The starting design is a 67-residue minibinder that sets its fourth strand against a strand of the target, a NUDIX hydrolase from Streptomyces.

Target: MPPTPLIYGLAHITDTDGRLLMFKSGAGKWRLPGGPALREETARNAMAYYTRRDLHIRIEPRFVLGMELIHESRSTAHLFACTPLHADDIARIKLPGARSDIAAFAFVDYPGIAEGVSPHEHRLVTEAARALRGARAT

Starting design: MEKIKEYALNDPEKVRTLEVKEEKGDTYIAEQILNGKVLFQVRIKKEWFEEIKKGGVETVGYRLVYE

In silico complex, binder last:
């Protein structure tokens, strides 16, 4: 039997100005918060675990904004809408310790860093923006 | 102020600057700058910044160089 594809839980977190929270890895690549769901873990629970581990704050997923198939690894990524963070929440964010692959974070104006994001995460972010514009219009 | 230049691999005219503005414990507070304008702030591990100083790092879409 073929192995079960990996499932990723990713977080769409913004500040109150709508700038998207992105991590910068040690190699300088930008990525969304989150990570792989292990064993029978849901994408939702994985997202919550990694955001707590990596940001030292509790982020609750609200609903799925989008999903993307990652052909290279036979994986599926789920992007969750999260409540925007206020300045007090942002001030409490702490980068993880020296052994983490996370080198930096920023709340970005996304088009300014799109070249540094993987194709599948880029599609997730752009589709999420479209979905959020559609929801507001109604 | 200490700076890292980010050179776009696919557009030689696109260069962004990551400029340290403040030191806070184990982190730097930096500004991402393009064409003289501040885009956003970045919180950076000092350890990572020091690794860039040692030899630069190529990334997806950009090459990072300490200057």
């Amino acid at each position: 039997m073929p192995p079960t594809p990996l499932i990723y839980g990713l977080a769409h977190i913004t500040d109150t100005d709508g700038r998207l929270l992105m991590f910068k890895s040690g190699a300088g690549k930008w990525r969304l918060p989150g990570g792989p769901a292990l064993r029978e873990e849901t994408a939702r629970n994985a997202m919550a675990y990694y955001t707590r581990r990596d940001l030292h704050i509790r982020i609750e997923p609200r609903f799925v904004l989008g999903m993307e198939l990652i052909h290279e690894s036979r994986s599926t990524a789920h992007l969750f809408a999260c409540t925007p963070l206020h300045a007090d929440d942002i001030a409490r964010i702490k980068l993880p310790g020296a052994r983490s692959d996370i080198a930096a974070f920023a709340f970005v104006d996304y088009p300014g860093i799109a070249e540094g994001v993987s194709p599948h995460e880029h599609r997730l972010v752009t589709e999420a923006a479209r979905a959020l514009r559609g929801a507001r219009a109604t | 102020m200490e700076k890292i230049k980010e050179y776009a691999l696919n557009d030689p005219e696109k260069v962004r600057t990551l400029e340290v503005k403040e030191e806070k414990g184990d982190t730097y507070i930096a500004e991402q700058i393009l064409n003289g304008k501040v885009l956003f702030q970045v919180r950076i591990k000092k350890e990572w910044f020091e690794e860039i100083k040692k030899g630069g790092v190529e990334t997806v879409g950009y090459r990072l160089v300490y200057e």

All structures and binding outcomes here are computed, not measured.

Binder R43 and K45 pair backbones with target F105 and A103, while binder F40 rests on target A106, V108 and I113. Binder W48 lies against target K24, G26 and A103, and binder K14 and Y62 reach target E115. Each design modifies the reference, the best design so far, and is compared with it.

## Design 1

What does K45W do?

Prediction: It ranks far lower. On the pairing strand, lysine fits against target L95, I102 and A103 and hydrogen-bonds to the backbone of P96, G97 and I102. The tryptophan variant cannot be placed reliably, perhaps because its rings are too bulky.

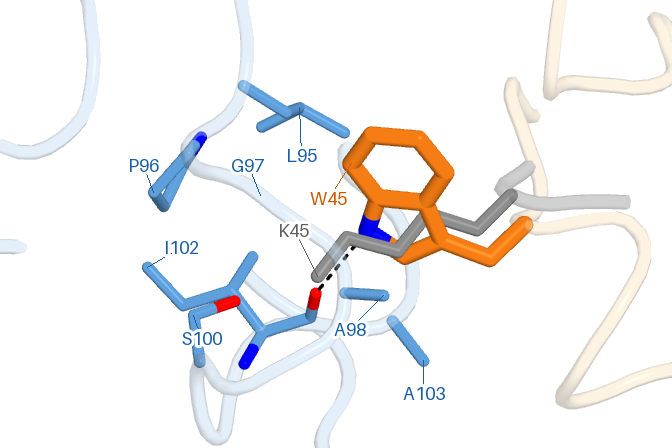
K45W, with the old side chain gray, the new one orange, and target residues including L95, P96, G97 and I102 blue. Here and below, any dashes link polar atoms that lie close in one sampled model; some don't hold up in repeat predictions, and the text doesn't count them.

## Design 2

How does F40Y+W48D fare?

Prediction: It comes out far behind. The substitutions add a hydroxyl at the target's nonpolar A106/V108/I113 patch and put a charge where the helix's tryptophan covered target G26. With no dependable structure, either could be responsible.

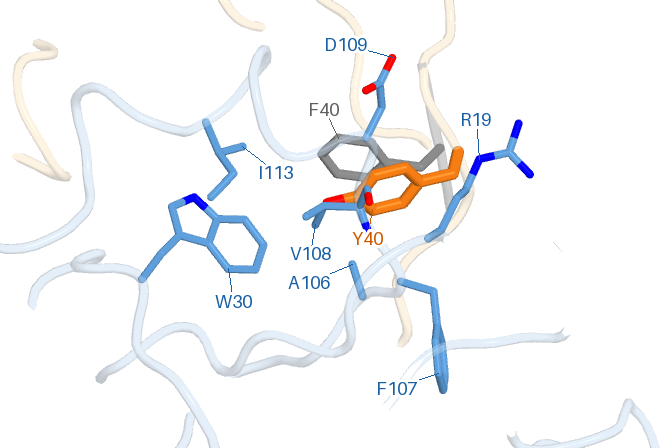
F40Y overlaid on the earlier pose, near target W30, A106, V108 and I113.

## Design 3

Does T27V change the ranking?

Prediction: It ranks about the same. Threonine on the third strand only grazes target L95, and valine makes no lasting contact, so little seems at stake. The reference stays.

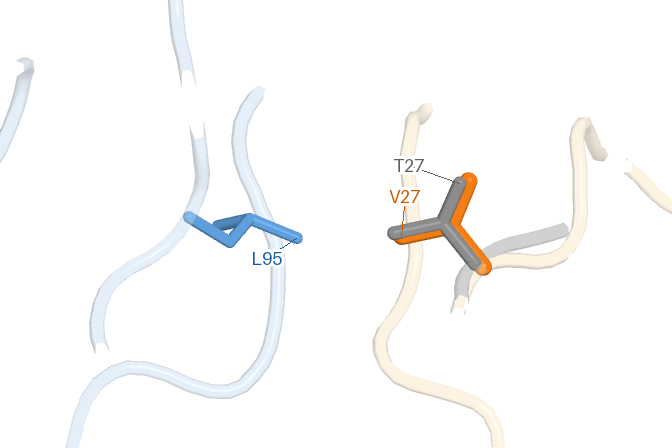
T27V beside target L95.

## Design 4

What follows from E58W?

Prediction: It is predicted to strengthen binding and becomes the reference. The loop glutamate hardly reached target A27, whereas tryptophan lies against target K24 and A104, with a backbone hydrogen bond to that lysine. Binder W48 and T59 also gain contacts, so a snugger local fit may explain the improvement.

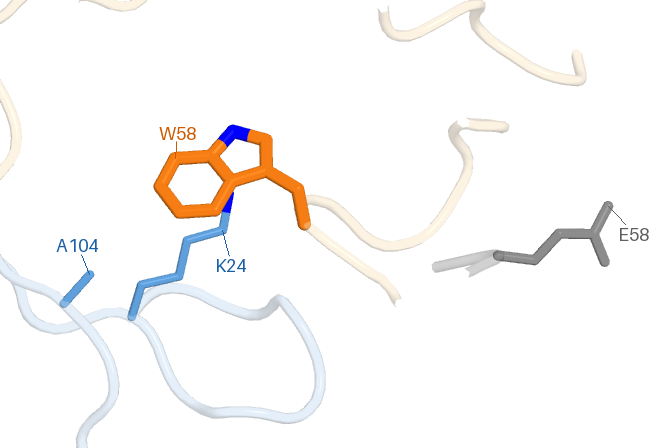
E58W near target K24 and A104, with the old binder overlaid on the new pose.

## Design 5

Where does Q41V rank?

Prediction: It is roughly level and is not kept. Although on the pairing strand, both side chains merely brush target F105, A106 and F107, which probably explains the tolerance.

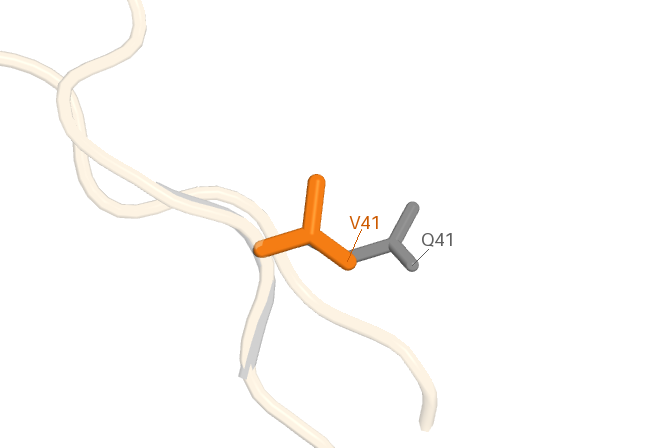
Q41V, with no target residue near enough to draw.

## Design 6

What is the effect of I44F?

Prediction: The predicted effect is strongly negative. Isoleucine sits on target A104, between the binder's backbone-pairing residues. The variant has no trustworthy placement, suggesting that a larger ring may hold the strands apart.

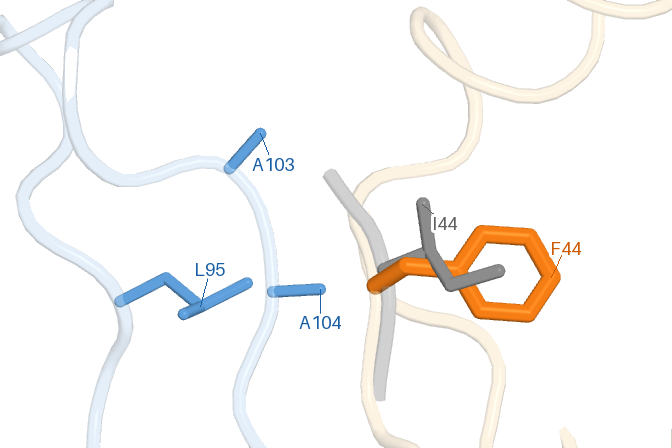
I44F with target L95, A103 and A104.

## Design 7

How does F40Q+R43F compare?

Prediction: It ranks lower. Glutamine touches target F107 and V108 but gives up W30, A106 and I113. Binder F43 keeps the strand pairing and trades a hydrogen bond to target I93's backbone for packing against I90. Binder Y62 also loses its bond to target E115. Poorer nonpolar coverage is a plausible cause, though neither substitution is isolated.

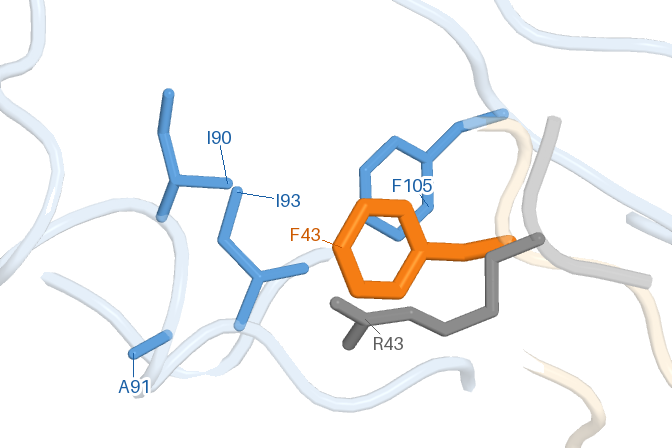
R43F with target I90, A91, I93 and F105.

## Design 8

What happens with F40K+W48Y?

Prediction: It is predicted to weaken binding greatly. Lysine brings charge to a nonpolar patch, and tyrosine offers less surface than tryptophan to target K24 through G26. No reliable pose emerges, and the two effects cannot be separated.

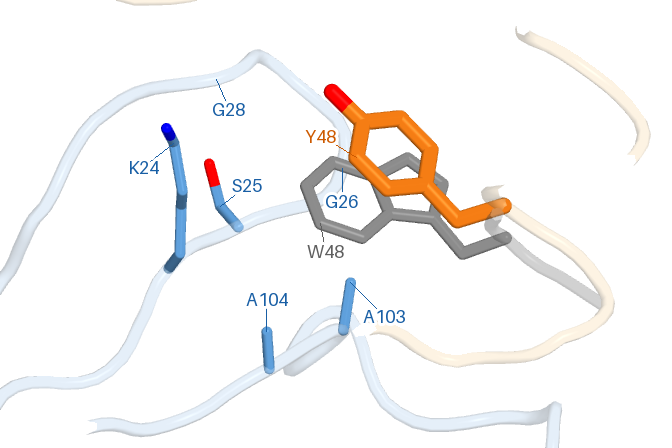
W48Y overlaid on the earlier pose, near target K24, G26 and A103.

## Design 9

How does R43K fare?

Prediction: The ranking hardly moves, and the reference stands. Lysine loses arginine's hydrogen bond to target I93's backbone but still pairs with and leans on target F105, so that bond appears dispensable.

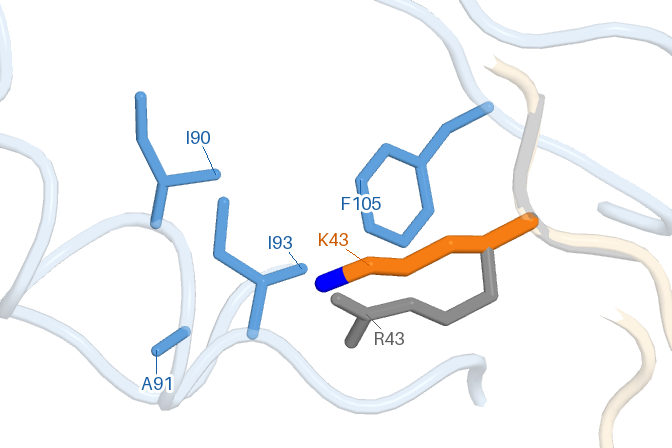
R43K with target I90, A91, I93 and F105.

## Design 10

What does K24Q+I44V do?

Prediction: It comes out about even and is not carried forward. Binder position 24, on the second strand, loses its hydrogen bond to target A91's backbone. Valine still covers target A104, consistent with position 44 suiting compact, branched side chains.

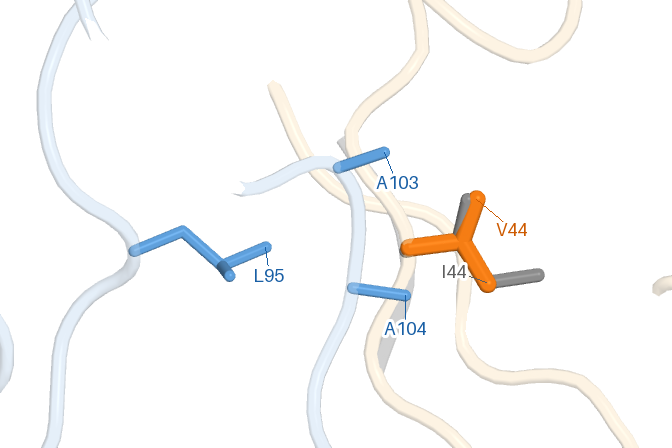
I44V with target L95, A103 and A104.

## Design 11

Where does L64Y rank?

Prediction: It ranks higher and becomes the reference. Leucine on the fifth strand made no consistent contact, while tyrosine hydrogen-bonds to target K24, probably thanks to its longer reach and hydroxyl. Binder E6 gains a salt bridge to that same lysine, and binder W58 loses hold of it.

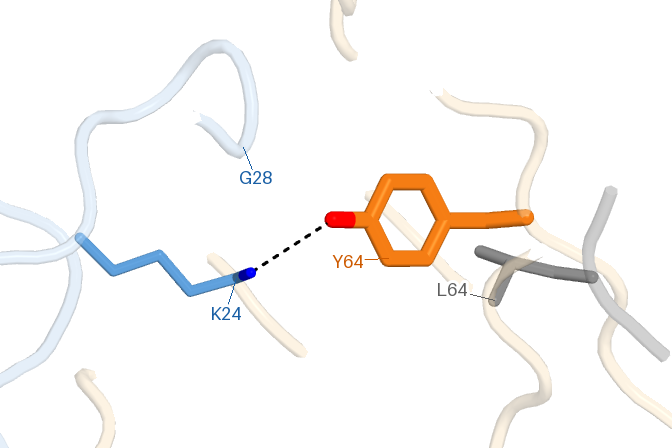
L64Y with target K24 and G28.

## Design 12

What follows from R43I+W58E?

Prediction: It comes out ahead, and both substitutions are kept. Isoleucine, a good strand former, drops the bond to target I93 but preserves pairing and packing with F105. Binder W58 by now only skims target G26 and A27, so restoring glutamate may cost little. The contacts do not settle which substitution helps.

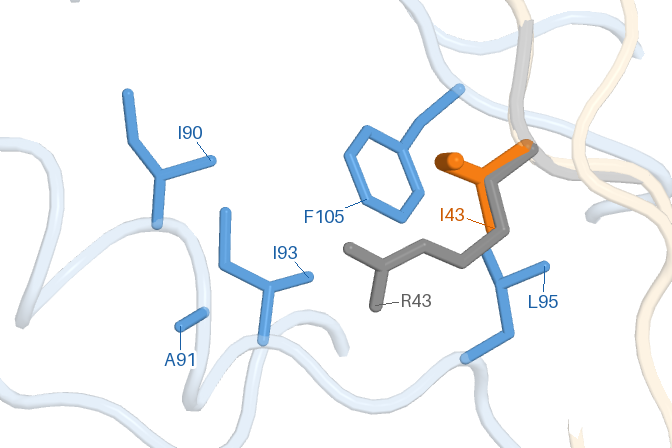
R43I near target I93, L95 and F105.

## Design 13

What is the effect of N10T+Y62H?

Prediction: The predicted effect is negative. Binder loop residue N10 loses a faint touch on target E115, and histidine gives up tyrosine's packing against target G28 and G116. The latter loss looks more important, but this design does not isolate it.

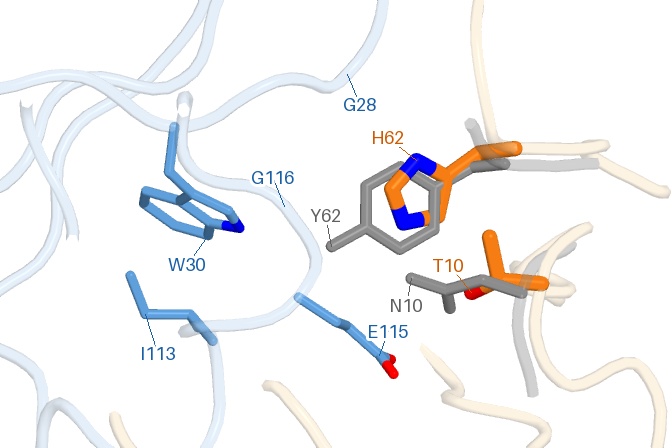
N10T+Y62H near target G28, E115 and G116.

## Design 14

How does I43Q+K45M compare?

Prediction: The predicted effect is about neutral, so the reference stays. Both positions retain their backbone pairing. Methionine forfeits lysine's side-chain hydrogen bonds yet lies along target L95, G97 and A103, suggesting that a slender shape matters more here than charge.

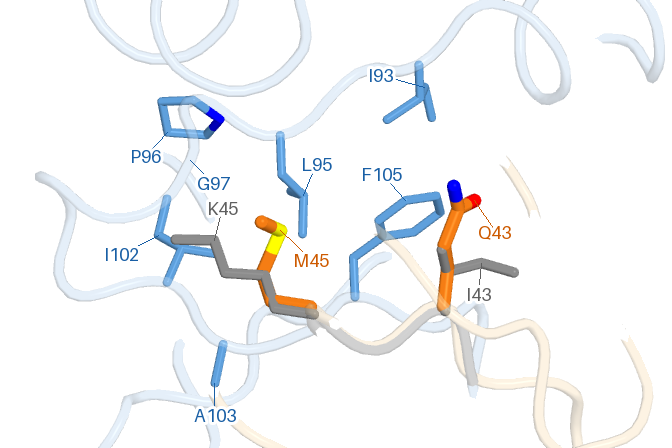
I43Q+K45M near target L95, G97, A103 and F105.

## Design 15

What happens with N35K+V60D?

Prediction: The predicted effect is positive, and both substitutions enter the reference. Binder loop position 35 makes no stable contact before or after. In another loop, aspartate keeps valine's backbone bond with target A27 and adds a salt bridge to K29, while binder Y62 regains its bond to target E115. Charge pairing is a plausible explanation, though neither substitution is tested alone.

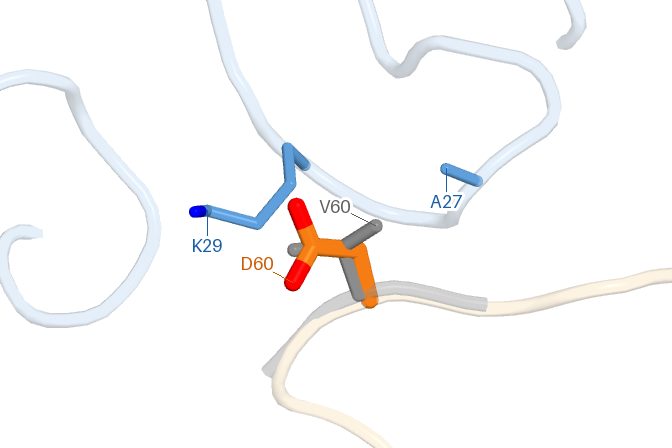
V60D with target A27 and K29.

## Design 16

What does F40M do?

Prediction: It ranks far lower. Methionine still meets target W30, A106 and V108 but misses I113, and binder D60 loses its grip on target A27 and K29. Being nonpolar is apparently not enough, and the patch may need phenylalanine's broad ring.

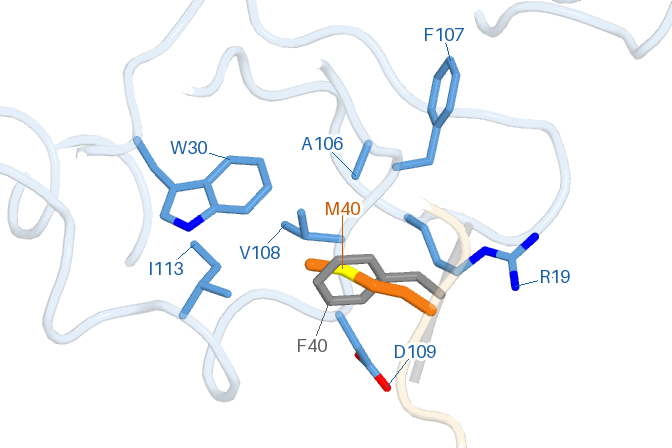
F40M near target W30, A106, V108 and I113.

## Design 17

How does Y62N fare?

Prediction: It falls far behind. From the fifth strand, tyrosine spans target G28, K29 and G116 and hydrogen-bonds to E115. Asparagine, probably too short, only grazes G28, and binder D60 loses its backbone bond with target A27.

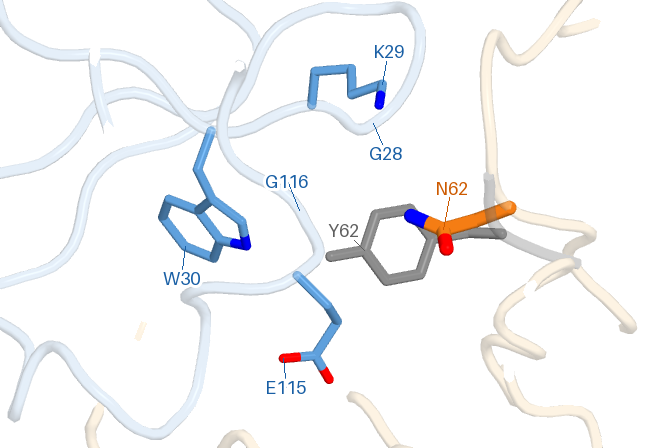
Y62N near target G28, K29, E115 and G116.

## The resulting design and the target's preferences

Design 15 is the best overall and ranks far above the start in the prediction. It carries N35K+R43I+V60D+L64Y, with position 58 back at glutamate.

Final design: MEKIKEYALNDPEKVRTLEVKEEKGDTYIAEQILKGKVLFQVIIKKEWFEEIKKGGVETDGYRYVYE

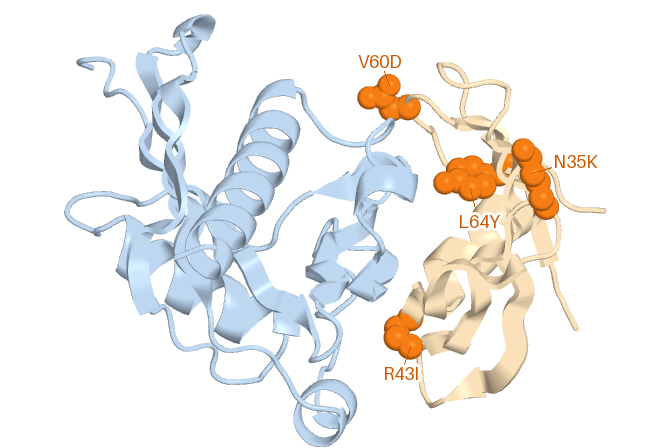
The final complex, with the target pale blue, the binder pale orange and side chains that differ from the start as orange spheres.

The predictions favor a binder strand paired with target A103 and F105. Along it, they favor phenylalanine at 40 for the nonpolar patch, compact isoleucine or valine at 44, and slender lysine or methionine at 45. Binder position 43 is more permissive, with isoleucine in the best design.

Around that strand, the favored binder keeps W48 against target G26, although that tryptophan is never replaced alone. It also keeps Y62 reaching target E115, and answers target K24 and K29 with a tyrosine hydroxyl at 64 and an aspartate at 60. The predictions disfavor large rings at binder positions 44 and 45, shorter side chains at 62, and replacing F40, even with nonpolar methionine.